# Mutating a nanobody against a Micrococcaceae helix-turn-helix protein

The surface covered by the starting nanobody was mostly one face of a helix near the target's C-terminus, a strip of aromatic and aliphatic side chains with charged residues along its edges. The target was a helix-turn-helix domain-containing protein from Micrococcaceae. All structures and binding outcomes here were computed, with nothing measured.

Target sequence: MLGVNALRTSILRYLALHPEGATSGAIGRDLDVDYRTVWRYLKEIETQGGVTSEQAEGKGQSDRWRVYKLNVDAREEAIQTYLKFLRGS

Starting nanobody: QVQLQESGGGLVQAGGSLRLTCALSERIDSSYIVGWFRQPPGKEREFVASLFELLGRIHYTDSVKGRFTISRDNAENTLYLQMNSLKTEDTAVYYCAAKRYRGSPGPDSPIYWGQGTQVTVSS

Backbone model:
């Protein structure tokens, strides 16, 4: 698709299939993409409300252990907003 | 407030191609739904194409599928509509449009509209 970031879409699709969540490392390994690149997209998506994350218990300073999940309620709201746009409202 | 300005319209023969461009006044991110609408002569404005990068969604009205392609260039802050195999029924004023998804409760965001660019397809 022209103008659509394929990696961003793949990350979101991955999280849709893993409701328990995943770290940037896990996503990177499964998608064969550098985890730092995955992490940057996840931070952007989180800022926009598309995912939530929580720090794994332990040495609580490392972002590599952060677990990301789709924000199911925000995703549904995003779909409804998109449907309104299609209708011109 | 996002301001949008279309360009690239004009007169073209049926079967021809045009590329519409929409310049946005400020950088927008993947939380914006962007798209194109058109208003044929004597008719109400109708949906043509949309792109919502946050959800990985692209949608086209049935009459333009396979002929039109929406895309955006985030570095240039620009939205495009590539129109191929144009038909006389594609004659309309074309508007680019943007709507913000905020991800939180609150008032519904309005659609920000461009001023429109005329596309005329002659037989």
């Amino acid at each position: 698709m022209l103008g659509v970031n394929a990696l961003r879409t793949s990350i979101l699709r991955y999280l849709a299939l893993h409701p328990e969540g995943a770290t940037s490392g896990a996503i990177g390994r499964d998608l064969d993409v550098d985890y730092r690149t995955v992490w940057r997209y996840l931070k952007e998506i989180e800022t926009q409300g598309g995912v939530t994350s929580e720090q794994a218990e332990g040495k609580g300073q490392s972002d590599r252990w952060r677990v990301y999940k789709l924000n199911v309620d925000a995703r549904e709201e995003a779909i409804q907003t998109y449907l309104k746009f299609l209708r011109g409202s | 407030q996002v301001q949008l300005q279309e360009s690239g319209g004009g007169l073209v023969q049926a079967g021809g191609s045009l590329r519409l461009t929409c310049a946005l006044s400020e950088r927008i991110d993947s939380s914006y739904i962007v798209g194109w609408f058109r208003q044929p002569p004597g008719k109400e404005r109708e949906f043509v194409a949309s792109l919502f990068e946050l959800l990985g969604r692209i949608h086209y009205t049935d009459s333009v599928k396979g002929r039109f392609t929406i895309s955006r260039d985030n570095a240039e802050n620009t939205l495009y509509l590539q129109m191929n195999s144009l038909k006389t029924e594609d004659t309309a004023v074309y508007y680019c449009a943007a709507k913000r998804y905020r991800g939180s409760p609150g008032p519904d965001s309005p659609i920000y509209w461009g001023q429109g660019t005329q596309v005329t397809v002659s037989s």

Numbering runs sequentially along each chain, without an antibody scheme. At the start, binder Ile33, Phe37, Phe47, Phe52 and Ile111 gathered around target Tyr82, Phe85 and Leu86, while binder Asp108 paired with target Lys84. Each step mutated the running best, meaning the best nanobody up to that point, and was compared with it.

## Step 1: Gly35 to Ile

The bottom line on Gly35 to Ile was poorer predicted binding. This CDR1 glycine had grazed target Phe85, and the variant could not be placed confidently on the target. There may have been too little room for a branched side chain, and the glycine stayed.

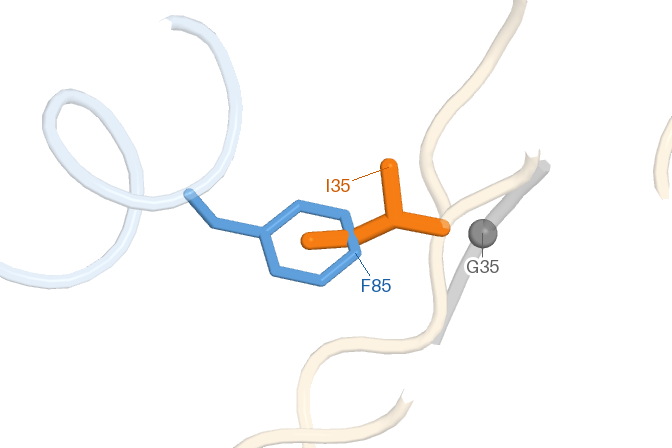
Gly35 to Ile laid onto the earlier pose near target Phe85, with the old residue gray, the new one orange and the target's residues blue. In every panel, a dashed line is a polar contact in that particular model; the text counts only contacts that most of the models share.

## Step 2: Gly56 to Ser

With Gly56 to Ser in place, the running best was roughly matched as a predicted binder. In CDR2, the serine turned a faint contact with target Thr9 into a hydrogen bond, and binder Leu55 settled against target Arg75. The new bond may only have repaid the cost of displacing water. The mutation was not kept.

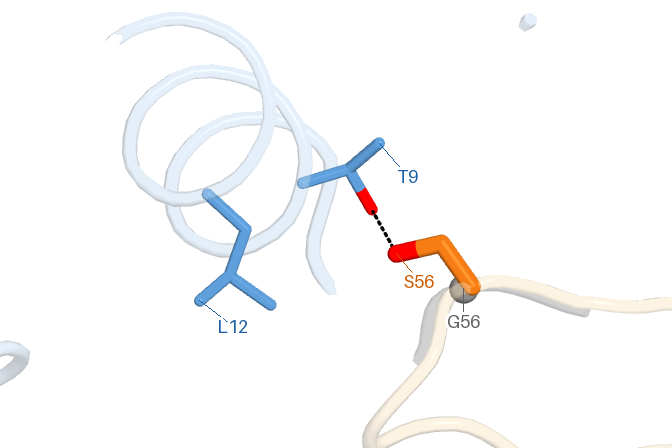
Gly56 to Ser beside target Thr9 and Leu12.

## Step 3: Ile33 to Glu and Val34 to Phe

Taken as a pair, Ile33 to Glu and Val34 to Phe appeared to disfavor modelled binding and were dropped. In CDR1, Ile33 had rested on target Thr81, Tyr82 and Phe85, while Val34 only brushed the last of these. No reliable pose emerged. A carboxylate against aromatic rings could have been costly, but so could the added bulk next door.

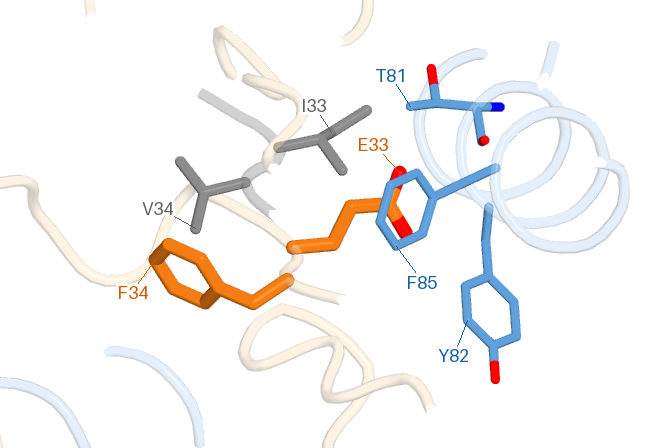
Ile33 to Glu and Val34 to Phe with target Thr81, Tyr82 and Phe85.

## Step 4: Gly35 to His and Leu54 to Val

Gly35 to His with Leu54 to Val was likely a setback, according to the prediction. Binder Gly35 had lain beside target Phe85, and Leu54 in CDR2 had loosely met target Arg8, Leu12 and Gln48. The variant's placement was uncertain, and neither change was kept. Crowding at binder position 35 would fit step 1, though the valine's share was unknown.

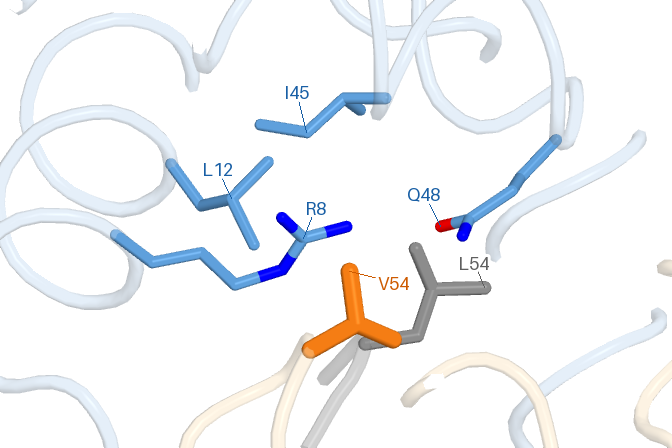
Leu54 to Val laid onto the earlier pose, near target Arg8, Leu12, Ile45 and Gln48.

## Step 5: Leu54 to Trp

For the Leu54 to Trp variant, predicted affinity rose sharply over the running best. Where leucine had hardly engaged, tryptophan lay against target Gly50, Ala74, Arg75 and Ala78. It also hydrogen-bonded to the backbone of target Gln48, and its own backbone bonded to target Arg8. Nearby, binder Leu51 reached target Gly3, and binder Leu55 met target Arg75 and Tyr82.

Glycines and alanines leave backbone exposed, which probably suited a broad, flat ring carrying a hydrogen-bond donor. This variant became the running best.

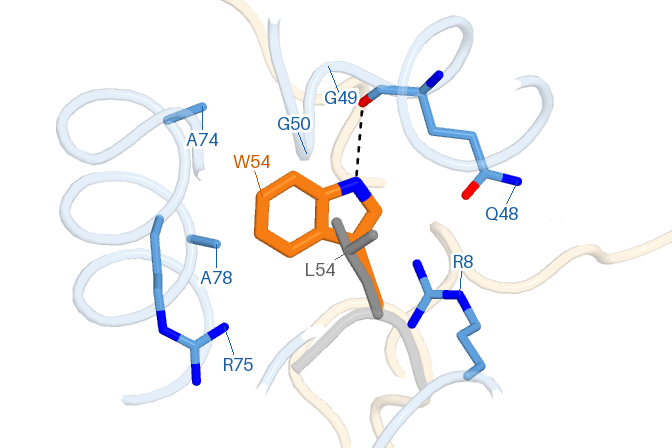
Leu54 to Trp among target Arg8, Gln48, Gly50, Ala74, Arg75 and Ala78.

## Step 6: Trp54 to Leu and Pro105 to Arg

The computed binding outcome for Trp54 to Leu with Pro105 to Arg was a loss against the running best, which stood. Leucine replaced the tryptophan's network with packing against target Gln48 alone. In CDR3, Pro105 had skimmed target Glu77, and the arginine found no lasting partner. The salt bridge from binder Asp108 to target Lys84 also went. Undoing step 5 was probably explanation enough.

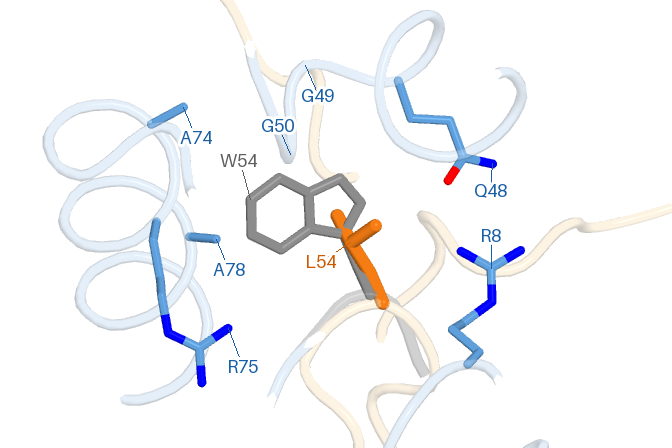
Trp54 to Leu with target Arg8, Gln48, Gly50, Ala74, Arg75 and Ala78.

## Step 7: Gly35 to Trp and Ile111 to Tyr

The verdict on Gly35 to Trp with Ile111 to Tyr was much poorer predicted binding. Ile111 in CDR3 had covered target Phe85, Gly88 and Ser89, so both mutations added large rings near the same target phenylalanine. Overcrowding was plausible, but there was no dependable pose to confirm it. Both were discarded.

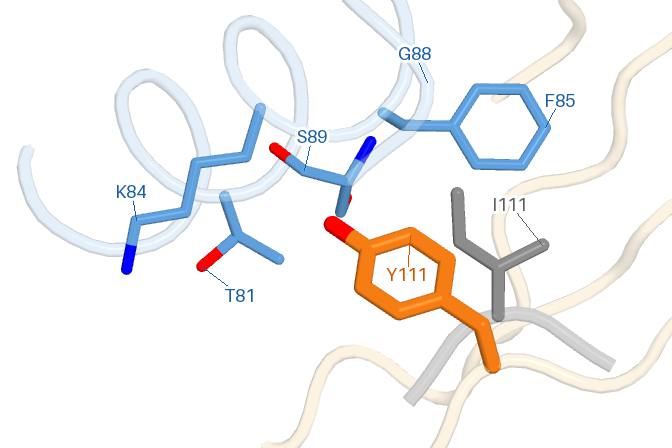
Ile111 to Tyr laid onto the earlier pose, near target Phe85, Gly88 and Ser89.

## Step 8: Phe52 to Ile and Asp108 to Lys

When Phe52 to Ile and Asp108 to Lys went in, the running best remained by far the better predicted binder. Phe52 in CDR2 had leaned on target Ala78 and Tyr82, and Asp108 in CDR3 had paired with target Lys84. The variant had no convincing placement. Losing the ring, setting two lysines face to face, or both could have been responsible.

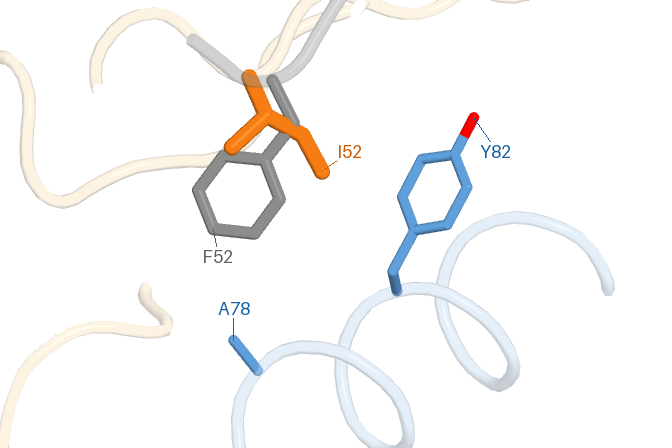
Phe52 to Ile beside target Ala78 and Tyr82.

## Step 9: Tyr101 to Phe and Gly103 to Pro

Taken together, Tyr101 to Phe and Gly103 to Pro appeared to favor modelled binding, and both CDR3 changes were carried forward. Phenylalanine gave up a hydrogen bond to the backbone of target Ala74 but kept the ring against target Glu77, Ala78 and Thr81. Proline firmed up a glancing contact with target Gly49 and may have stiffened the loop. Neither could be credited alone.

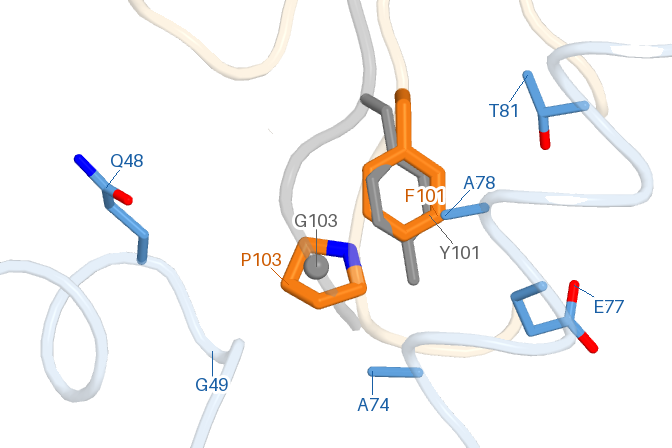
Tyr101 to Phe and Gly103 to Pro with target Gly49, Ala74, Glu77, Ala78 and Thr81.

## Step 10: Ser30 to Arg and Phe52 to Glu

Ser30 to Arg with Phe52 to Glu was predicted to be a major setback and was rejected. Ser30 in CDR1 had hydrogen-bonded to target Gln48, and binder Phe52 had covered target Ala78 and Tyr82. No trustworthy pose remained. A charge would likely sit badly on that hydrophobic patch, although the long arginine may also have interfered.

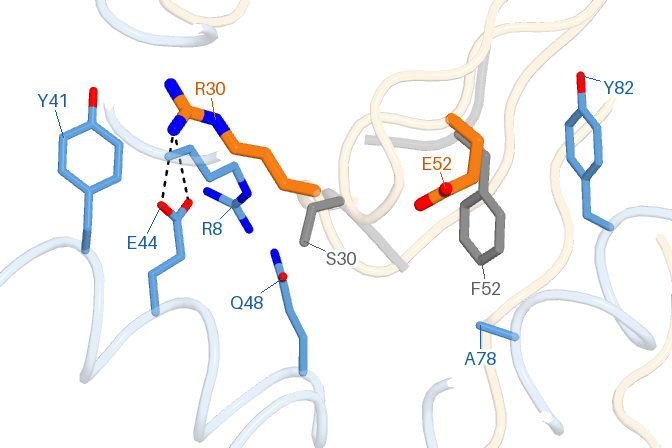
Ser30 to Arg and Phe52 to Glu with target Arg8, Gln48, Ala78 and Tyr82.

## Step 11: Ala98 to Leu and Asp108 to Asn

For the variant with Ala98 to Leu and Asp108 to Asn, expected affinity fell, leaving the running best unchanged. CDR3 position 98 only grazed target Phe85 with either side chain. The neutral asparagine lost the salt bridge to target Lys84 and merely brushed target Thr81. That seemed the likelier cause, despite a new hydrogen bond from binder Ser104 to target Glu77.

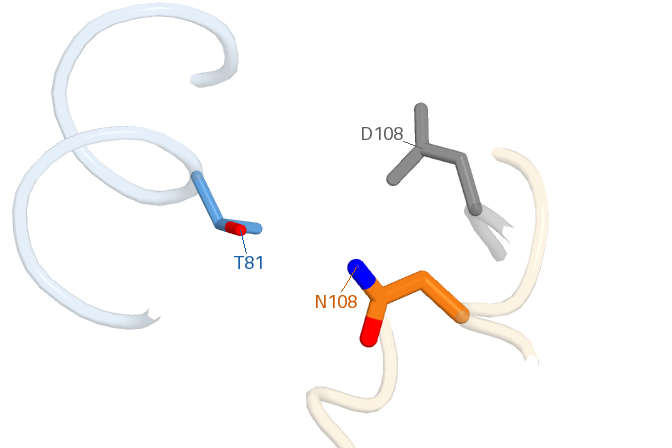
Asp108 to Asn near target Thr81, with the old binder laid onto the new pose.

## Step 12: Gly56 to Ala and Pro103 to Thr

Against the running best, the predicted outcome for Gly56 to Ala with Pro103 to Thr was a loss, so neither stayed. Alanine made firmer contact with target Thr9, and threonine met target Gly49 as proline had. Binder Leu55 came away from target Tyr82, but otherwise the contacts explained little.

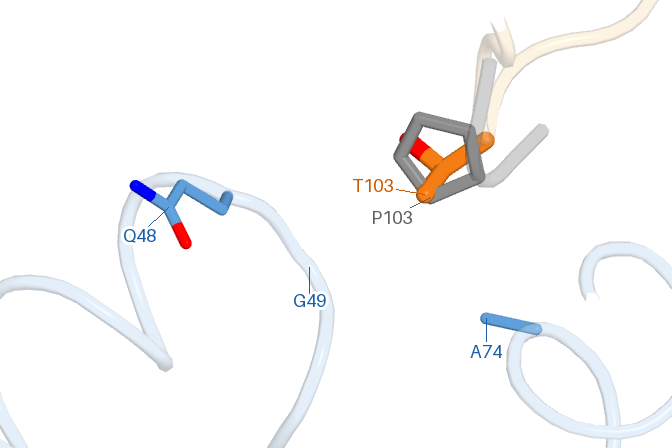
Pro103 to Thr near target Gln48, Gly49 and Ala74.

## Step 13: Gly56 to Pro and Ser104 to Tyr

The bottom line on Gly56 to Pro with Ser104 to Tyr was improved predicted binding, and both joined the running best. Proline nestled against target Val4 and Thr9, which glycine had scarcely reached. Binder Leu55 traded its packing against target Arg75 for a backbone hydrogen bond to it. CDR3 position 104 had no stable target contact before or after, so the contacts pointed toward the proline, although no variant isolated it.

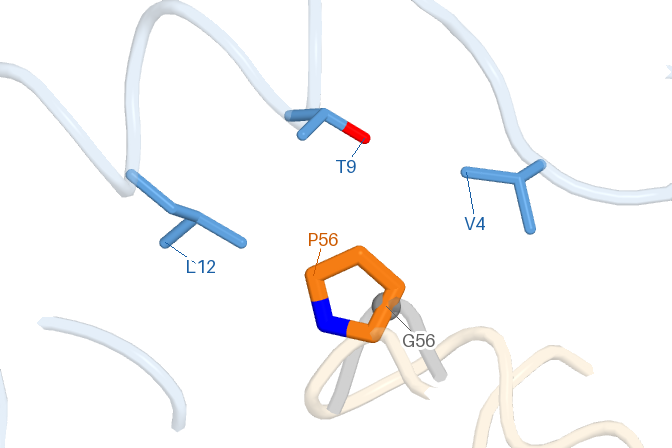
Gly56 to Pro beside target Val4, Thr9 and Leu12.

## Step 14: Phe101 to Asn

With Phe101 to Asn in place, the running best was left much the stronger predicted binder. Asparagine still touched target Ala78 and gained a hydrogen bond to target Thr81, but the ring's packing across target Glu77 and Thr81 was gone. As a lone mutation, it suggested that covering this part of the helix mattered more than a polar bond.

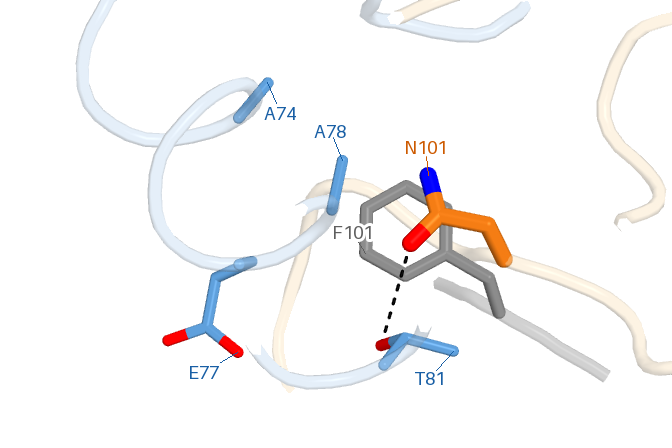
Phe101 to Asn with target Ala74, Glu77, Ala78 and Thr81.

## Step 15: Leu51 to Asp and Phe101 to Trp

As a pair, Leu51 to Asp and Phe101 to Trp appeared to disfavor computed binding strongly and were set aside. The CDR2 aspartate lost leucine's contact with target Gly3, while the new tryptophan kept target Ala78 and Thr81 but lost Glu77. The pose shifted, and binder Glu53 and Trp54 lost their hydrogen bonds to the target. Either the charge or the larger ring might have displaced the nanobody.

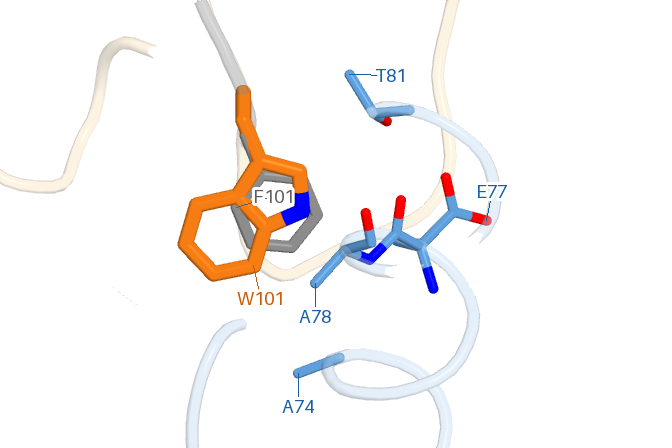
Phe101 to Trp near target Glu77, Ala78 and Thr81, with the old binder laid onto the new pose.

## Step 16: Glu53 to Leu and Trp54 to Ser

Glu53 to Leu with Trp54 to Ser was likely a severe setback in the modelling and went no further. Both CDR2 positions lost their hold on the target, including their backbone bonds to target Arg8. The nanobody moved, taking its Pro56 off target Val4 and Thr9 and bringing its Tyr104 and Pro105 onto target Ala16 and Val72. Removing the indole probably took away an anchor, though the leucine was not tested alone.

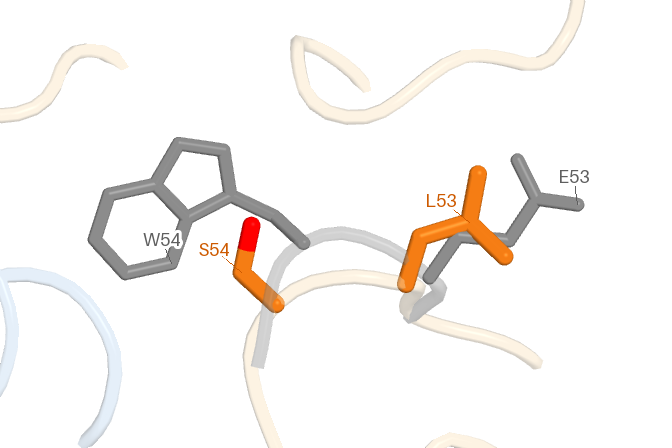
Trp54 to Ser and Glu53 to Leu, with the old binder laid onto the new pose and no target residue near enough to draw.

## Step 17: Arg57 to Phe and Asp108 to Ser

For the variant with Arg57 to Phe and Asp108 to Ser, predicted affinity fell, and the running best held. In CDR2, phenylalanine kept the contact with target Tyr82 while removing a positive charge near target Arg75, which should have eased repulsion. However, serine could not keep the salt bridge to target Lys84, and binder Leu55 left target Tyr82. Those losses may have outweighed any relief.

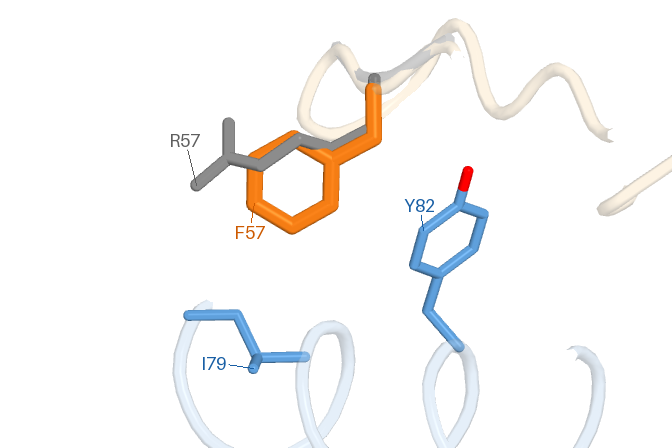
Arg57 to Phe beside target Ile79 and Tyr82.

## Step 18: Pro56 to Arg and Ile111 to Leu

The modelled outcome for Pro56 to Arg with Ile111 to Leu was a heavy loss, and neither was adopted. Leucine preserved the contacts with target Phe85, Gly88 and Ser89, whereas arginine lost target Val4 and Thr9. The binder changed position, breaking the hydrogen bonds from its Glu53 and Trp54. The long, charged arginine was the more plausible culprit.

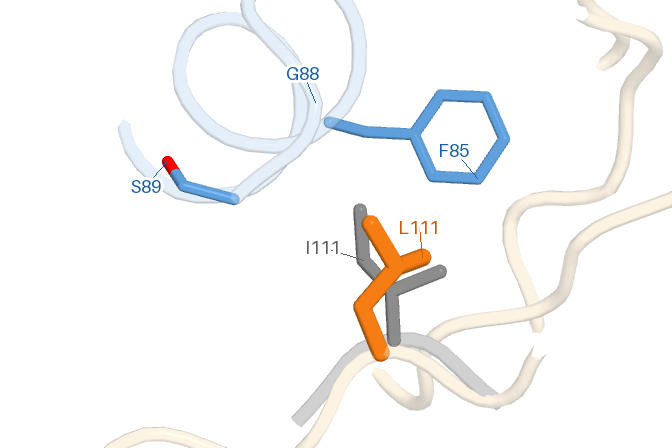
Ile111 to Leu near target Phe85, Gly88 and Ser89, with the old binder laid onto the new pose.

## Step 19: Trp54 to Tyr

The verdict on Trp54 to Tyr was far poorer predicted binding, so tryptophan stayed. Tyrosine lay against target Gln48, Gly50 and Ala78 and bonded to the backbone of target Gly49 and Gly50. It lacked the packing against target Ala74 and Arg75 and the hydrogen bonds to target Arg8 and Gln48. The site apparently depended on the indole's particular size and geometry.

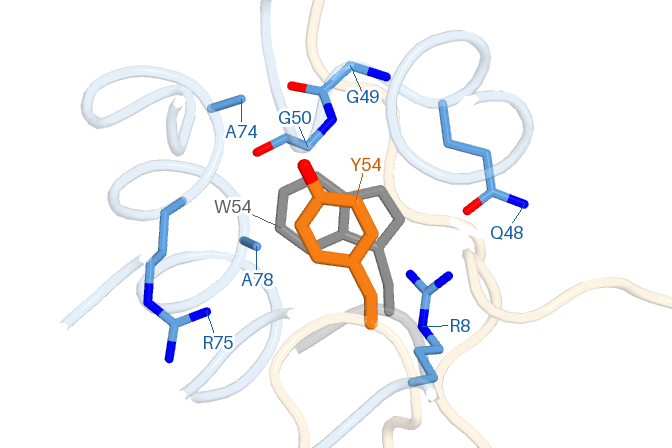
Trp54 to Tyr among target Arg8, Gln48, Gly49, Gly50, Ala74, Arg75 and Ala78.

## What the predictions favored

The overall best came from step 13 and carried Leu54 to Trp, Gly56 to Pro, Tyr101 to Phe, Gly103 to Pro and Ser104 to Tyr. It was predicted to bind far better than the starting nanobody, with a confidently modelled interface.

Final nanobody: QVQLQESGGGLVQAGGSLRLTCALSERIDSSYIVGWFRQPPGKEREFVASLFEWLPRIHYTDSVKGRFTISRDNAENTLYLQMNSLKTEDTAVYYCAAKRFRPYPGPDSPIYWGQGTQVTVSS

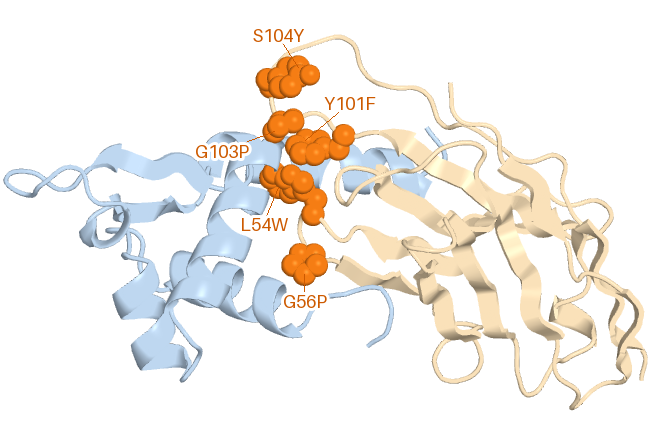
The whole final complex, with the target pale blue, the binder pale orange and side chains that differ from the start as orange spheres.

The predictions favored hydrophobic cover over target Ala78, Thr81, Tyr82, Phe85 and Leu86, supplied largely by binder Ile33, Phe37, Phe47, Phe52, Phe101 and Ile111. The clearest preferences, both backed by single mutations, were tryptophan over leucine or tyrosine at binder position 54 and phenylalanine over asparagine at 101. Paired mutations gave less direct support for prolines at binder positions 56 and 103 and for an aspartate at 108 facing target Lys84.

The predictions argued against bulk at binder position 35 and smaller side chains at 54. With the caution that these came in pairs, they also argued against putting charges at binder positions 33, 51, 52 or 56, removing the ring at 52, and giving up the negative charge at 108.